Scientist: How does a binder grip a site that combines an exposed strand edge, charged side chains and hydrophobic patches? The target is the protein-export protein SecB from Betaproteobacteria: MSDQQAVFSIEKIYVRDFSVEVPHAPQIYLEREAPAISVQIQTTATDVSEGVFEVVVTVTVTAKKEEKVFFLVEAAQAGIFQIKNVPEQEMEPVLAVGCPNILFPYVRETISDAVNRAGFPPVILAPVNFEALYQQRATEQAAATNAAPTSLQ

The starting minibinder, 69 residues long, is: GRRREYLYRLFPADAPGPDPDKPDFYSDAQYEAIYRAVGGSPAELARRADEDPIFRQAYFRQLRERRRQ

Modelled complex:
Amino acid sequence: MSDQQAVFSIEKIYVRDFSVEVPHAPQIYLEREAPAISVQIQTTATDVSEGVFEVVVTVTVTAKKEEKVFFLVEAAQAGIFQIKNVPEQEMEPVLAVGCPNILFPYVRETISDAVNRAGFPPVILAPVNFEALYQQRATEQAAATNAAPTSLQ
Amino acid sequence: GRRREYLYRLFPADAPGPDPDKPDFYSDAQYEAIYRAVGGSPAELARRADEDPIFRQAYFRQLRERRRQ
């Protein structure tokens, strides 16, 4: 039985970086057809001091049709988390899944507002299953590492 | 400190990936490759950012990160 209780607390939530661009304004607002939306999510976790971490969920939204960019929006939603007395094998899921789940609704709202303020219908990010994304990446990495050499390499 | 990084794309894996000639994003690794290819030249990086809005987004992101360091 552990002598120490796990600690998890949210010390601060803030927008670390934010950008909105409409590179072909004003002509782009004359376009009749809707652009295709591409979304990239990057999460990072950085040790700040003992038991203190900055976790950042960065969402990049690119809207374009063929080669013409309608808008570019990027938001980096950060939080400072205190995490203590958690076994190391559980630490990575907390940082890669738990913290991003907490931060994601904030960045969803920031992205939606930004796109709308840029003069386009808001983009509402669908819910993200960070656990599934994390597990899939780990499974793919394990399969690549454990792949046996064959004569057909 | 120590840094852990995870990159995800929301669209299905079977969707068309980014065209290498016309990418939708420049990841940090992609930006670094271009940075090294031009020897870190501020003039060349700025010129590419003027010509390519997708690269420009990554260019400004990297400028902000370098200011924090």

Colleague: Its first strand pairs with the target's strand edge, while a loop and its third helix lie across the sheet. All structures and binding verdicts here come from computation, not measurement.

Scientist: Each mutant faces the incumbent, the best design so far. What does Asp24 to Tyr do in the binder's loop?

Colleague: Predicted binding is about the same. Aspartate hydrogen-bonds to target Ser38 and forms a salt bridge with target Lys64. Tyrosine instead packs against both, which may offset the lost bonds. It is not kept.

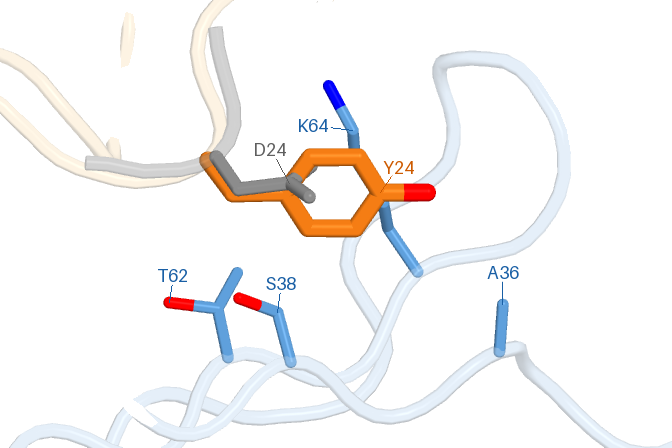
Asp24 to Tyr, with the old side chain gray, the new one orange, and target Ser38, Thr62 and Lys64 blue. Only one of the repeated predictions is pictured each time, with dashes for its possible hydrogen bonds; the text counts only contacts that most of the models share.

Scientist: And Glu65 to Leu, in the third helix?

Colleague: That comes out behind in the prediction. Glutamate pairs with target Arg16, whereas leucine only grazes it and cannot complement its charge.

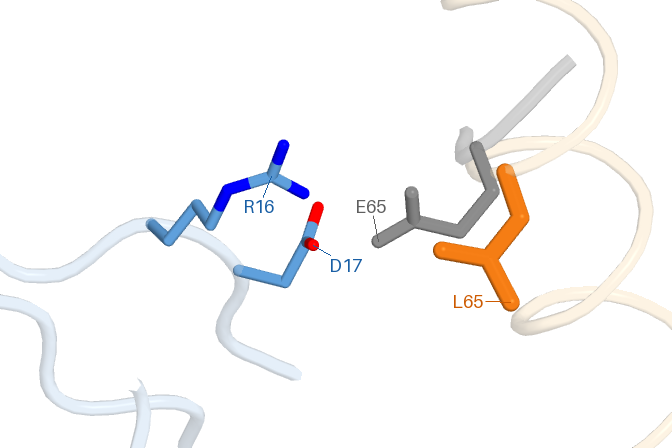
Glu65 to Leu beside target Arg16 and Asp17.

Scientist: What about Phe11 to Tyr, just past the strand?

Colleague: The prediction is level, so the incumbent stays. The ring shifts from target Val39 to Ser38, apparently an even trade.

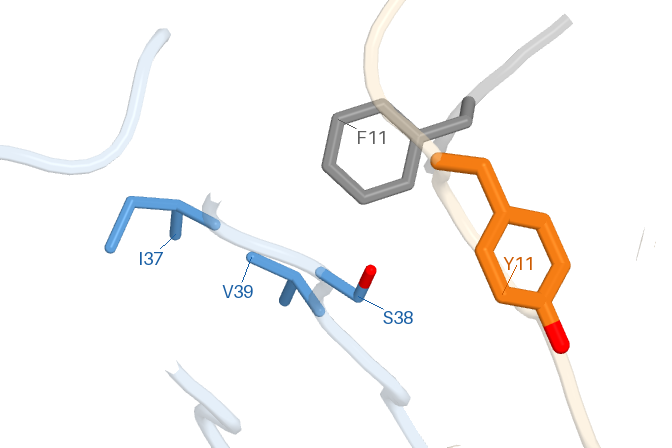
Phe11 to Tyr near target Ser38 and Val39.

Scientist: Arg56 to Gln, in the third helix?

Colleague: It is predicted to bind far worse. Arginine rests against target Glu21 in a salt bridge that neutral glutamine cannot make. That loss is the likely cause, though the mutant has no reliable modelled placement.

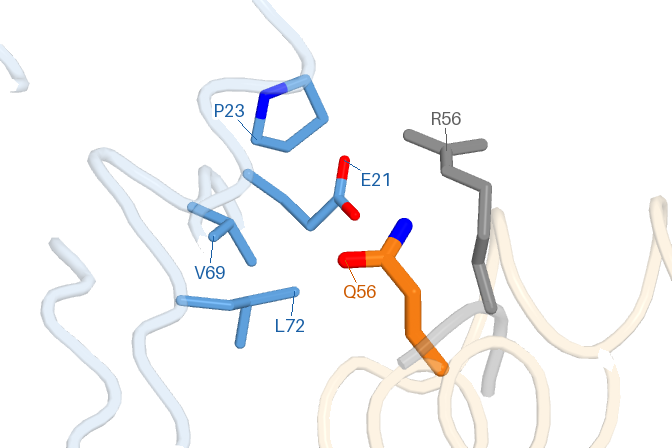
Arg56 to Gln with target Glu21 and Pro23.

Scientist: How does Arg61 to Lys fare on that helix?

Colleague: It falls behind in the prediction. Arginine packs and forms a salt bridge with target Glu74, which lysine merely brushes. Charge alone seems insufficient without arginine's reach and broad guanidinium group.

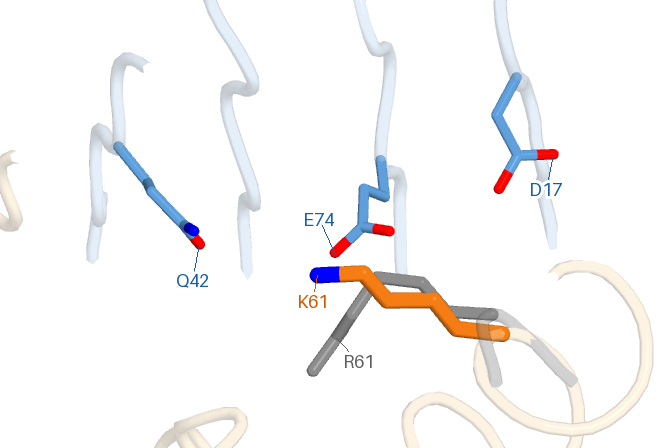
Arg61 to Lys among target Asp17, Gln42 and Glu74.

Scientist: Suppose Tyr6 to Arg comes with Arg64 to Asn?

Colleague: Predicted binding is far worse, with no dependable docking. On the strand, tyrosine hydrogen-bonds to target Glu92 and nestles against Ala96, Tyr134 and Arg137. On the helix, arginine pairs with target Asp17. Both side chains change together, so the blame cannot be divided.

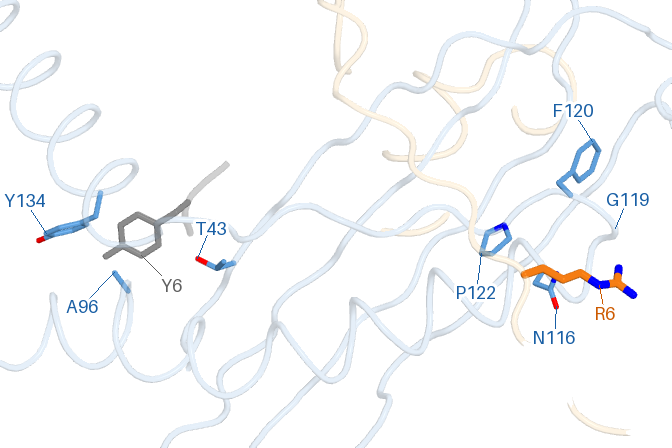
Tyr6 to Arg, overlaid on the earlier design's pose, near target Thr43, Ala96 and Tyr134.

Scientist: Ile54 to Val, early in the third helix?

Colleague: This mutant is predicted to bind worse. Isoleucine leans on target Val69, and valine, a carbon smaller, scarcely reaches it, probably loosening the hydrophobic fit.

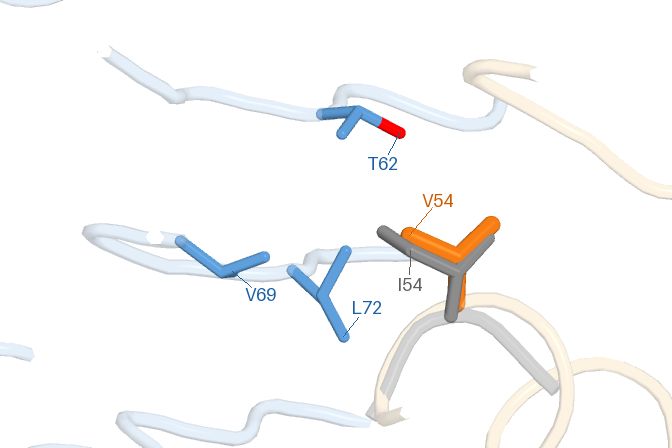
Ile54 to Val beside target Thr62, Val69 and Leu72.

Scientist: What of Leu7 to Lys with Glu65 to Gly?

Colleague: The pair comes out behind in the prediction. Lysine preserves the strand's packing against target Gln40 and Gln42, but glycine gives up the bridge to target Arg16 and may destabilize the helix. That fits the earlier leucine result, although neither replacement is isolated here.

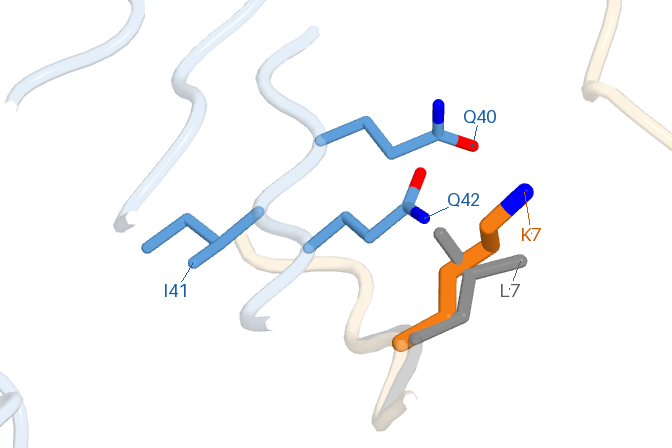
Leu7 to Lys alongside target Gln40 and Gln42.

Scientist: And Leu10 to Ala with Arg68 to Lys?

Colleague: They land far behind in the prediction, leaving the binder's position uncertain. The strand's leucine touches hydrophobic target Val39, Ile41 and Val128, while the helix's arginine bonds to target Asp17 and the backbone of Arg16. Losing either leucine's bulk or arginine's bonding geometry could be responsible.

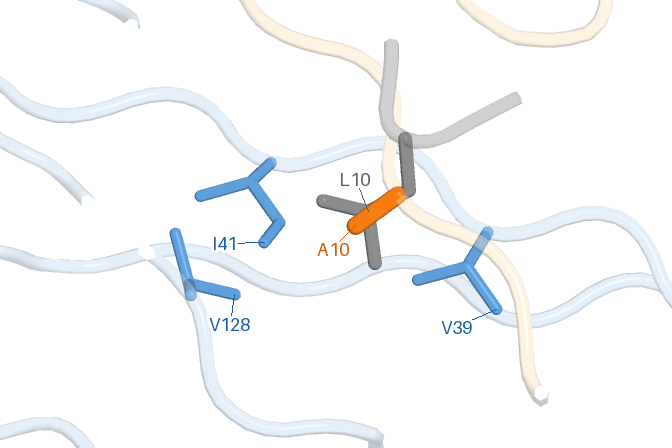
Leu10 to Ala with target Val39, Ile41 and Val128.

Scientist: Asp28 to Glu, in the first helix, plus Arg61 to Gln?

Colleague: Binding is expected to be far worse, and no trustworthy complex emerges. Aspartate only skims target Gln42, so I suspect the lost bridge to target Glu74, though this pair cannot prove it.

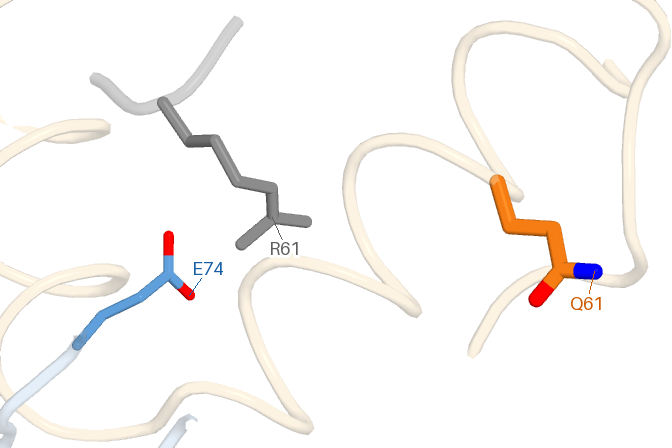
Arg61 to Gln, overlaid on the earlier design's pose, facing target Glu74.

Scientist: What happens with Gln57 to Lys, in the third helix?

Colleague: It is predicted to bind worse. Lysine retains glutamine's contact with target Leu72, adds packing against Glu74 and hydrogen-bonds to Ser19. Those contacts do not explain the decline.

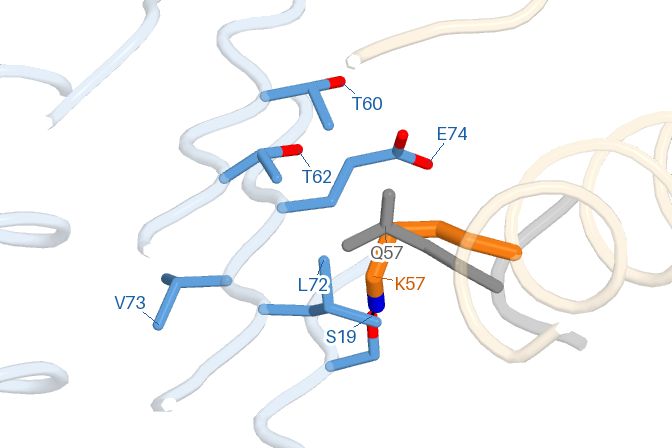
Gln57 to Lys near target Ser19, Leu72 and Glu74.

Scientist: And Gln57 to Met?

Colleague: That comes out ahead in the prediction and becomes the incumbent. Methionine still touches target Leu72 and also reaches Thr60. A flexible, nonpolar side chain plausibly suits their methyl groups better than an amide or a charge does.

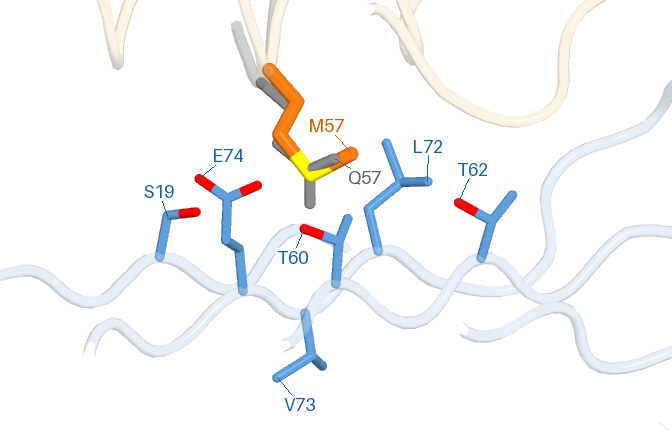
Gln57 to Met near target Thr60 and Leu72.

Scientist: With Met57 in the binder, what does Asp24 to Tyr do?

Colleague: Now it is predicted to bind far worse. Tyrosine again trades the bonds to target Ser38 and Lys64 for packing. This time, despite gains elsewhere, binder Phe25 also loses target Ser38 and Val39, and binder Arg61 stops packing against target Glu74. The loop may settle differently, so a replacement tolerated in one design need not transfer to another.

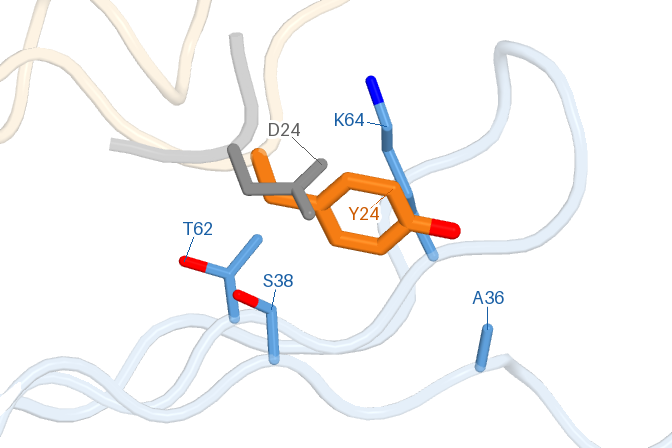
Asp24 to Tyr among target Ala36, Ser38, Thr62 and Lys64.

Scientist: Ile54 to Leu together with Arg68 to His?

Colleague: The prediction puts them far behind, without a credible bound arrangement. In the incumbent, isoleucine fits against target Thr62 and Val69, and arginine bridges to target Asp17. Leucine branches differently, and histidine is shorter and mostly neutral; either could matter.

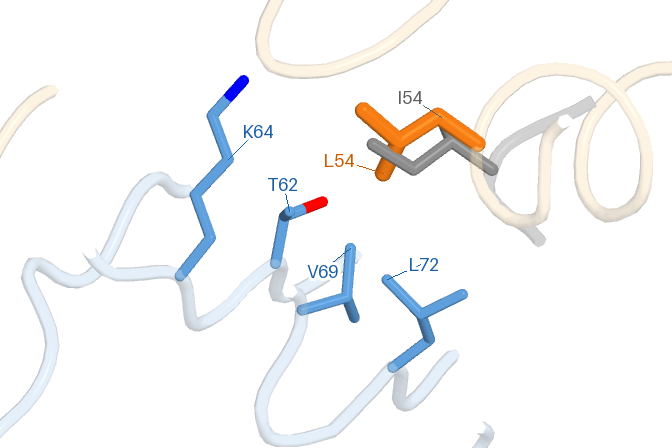
Ile54 to Leu beside target Thr62 and Val69.

Scientist: What about Arg3 to Lys, on the strand?

Colleague: It ties in the prediction and is not carried forward. Arginine sits near the like charge of target Arg16, while lysine lies against target Thr44, with no evident net benefit.

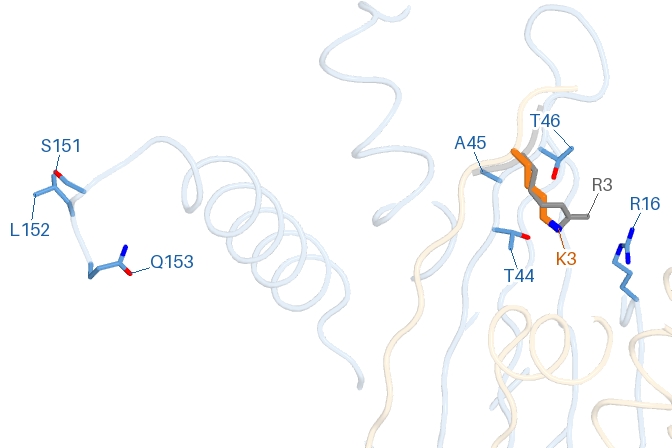
Arg3 to Lys with target Arg16 and Thr44.

Scientist: Arg64 to Asp, back on the third helix?

Colleague: Predicted binding is far worse, and the binder finds no convincing position. The salt bridge partner of target Asp17 becomes another negative charge, which probably repels it.

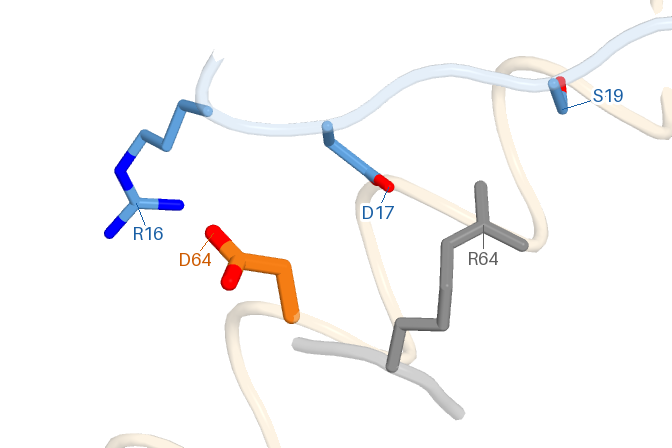
Arg64 to Asp, overlaid on the earlier design's pose, near target Arg16 and Asp17.

Scientist: And Leu10 to Phe with Ala13 to Val?

Colleague: This mutant is predicted to bind better, and both replacements join the incumbent. Leucine's packing at this stage is with target Ile41; phenylalanine covers Val39, Ile41 and Leu133 while preserving the backbone pairing. Binder loop position 13 makes no lasting contact either way, so the larger ring is the likelier contributor, though it is not tested alone.

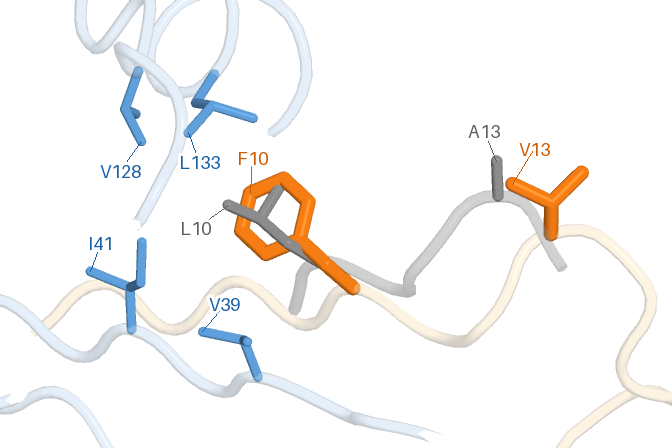
Leu10 to Phe and Ala13 to Val, with target Val39, Ile41 and Leu133.

Scientist: What does Arg4 to Trp do on the strand?

Colleague: It comes out ahead in the prediction and is kept. Arginine's salt bridge to target Asp47 goes, but the backbone bond to Ala45 and the contact with Leu95 remain. Tryptophan adds packing against target Ala45, Phe53 and Glu92, suggesting that this patch rewards a broad ring more than a charge.

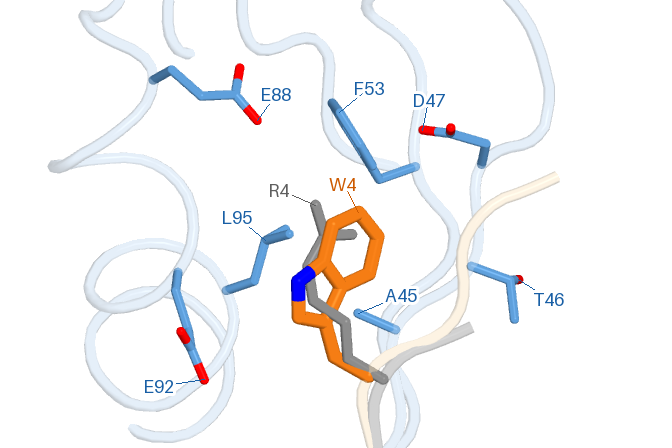
Arg4 to Trp among target Ala45, Asp47, Phe53, Glu92 and Leu95.

Scientist: Which design is best overall?

Colleague: The one carrying Trp4, Phe10, Val13 and Met57, predicted to bind far better than the start: GRRWEYLYRFFPVDAPGPDPDKPDFYSDAQYEAIYRAVGGSPAELARRADEDPIFRMAYFRQLRERRRQ

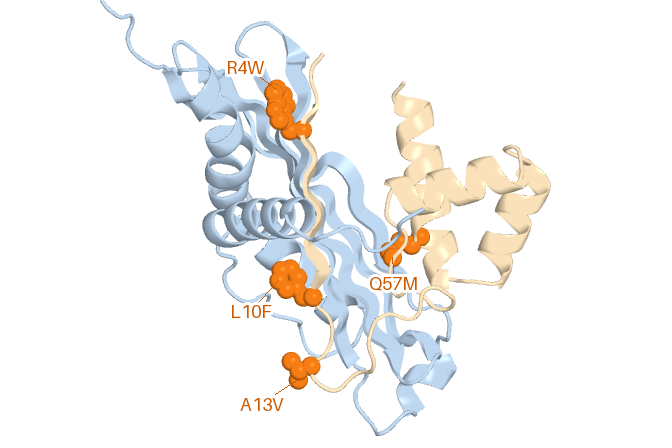
The final complex, with the target pale blue, the binder pale orange and side chains that differ from the start as orange spheres.

Scientist: So what does this target want from a binder?

Colleague: The predictions favor a backbone-paired strand with large aromatics, binder Trp4 and probably Phe10, over the hydrophobic patches, and Tyr6 and Tyr8 packed between them. On the helix, they favor nonpolar Ile54 and Met57 against target Val69 and Leu72.

Around these, they favor matched charges: binder Arg56 with target Glu21, binder Arg61 with target Glu74, binder Arg64 with target Asp17, and binder Glu65 with target Arg16. Binder Arg68 also reaches target Asp17, though it changes only in paired replacements. Aspartate is the safer choice at loop position 24. The things to avoid, by these predictions, are neutralizing or reversing those helix charges, shrinking Ile54, and placing lysine at 57 or 61.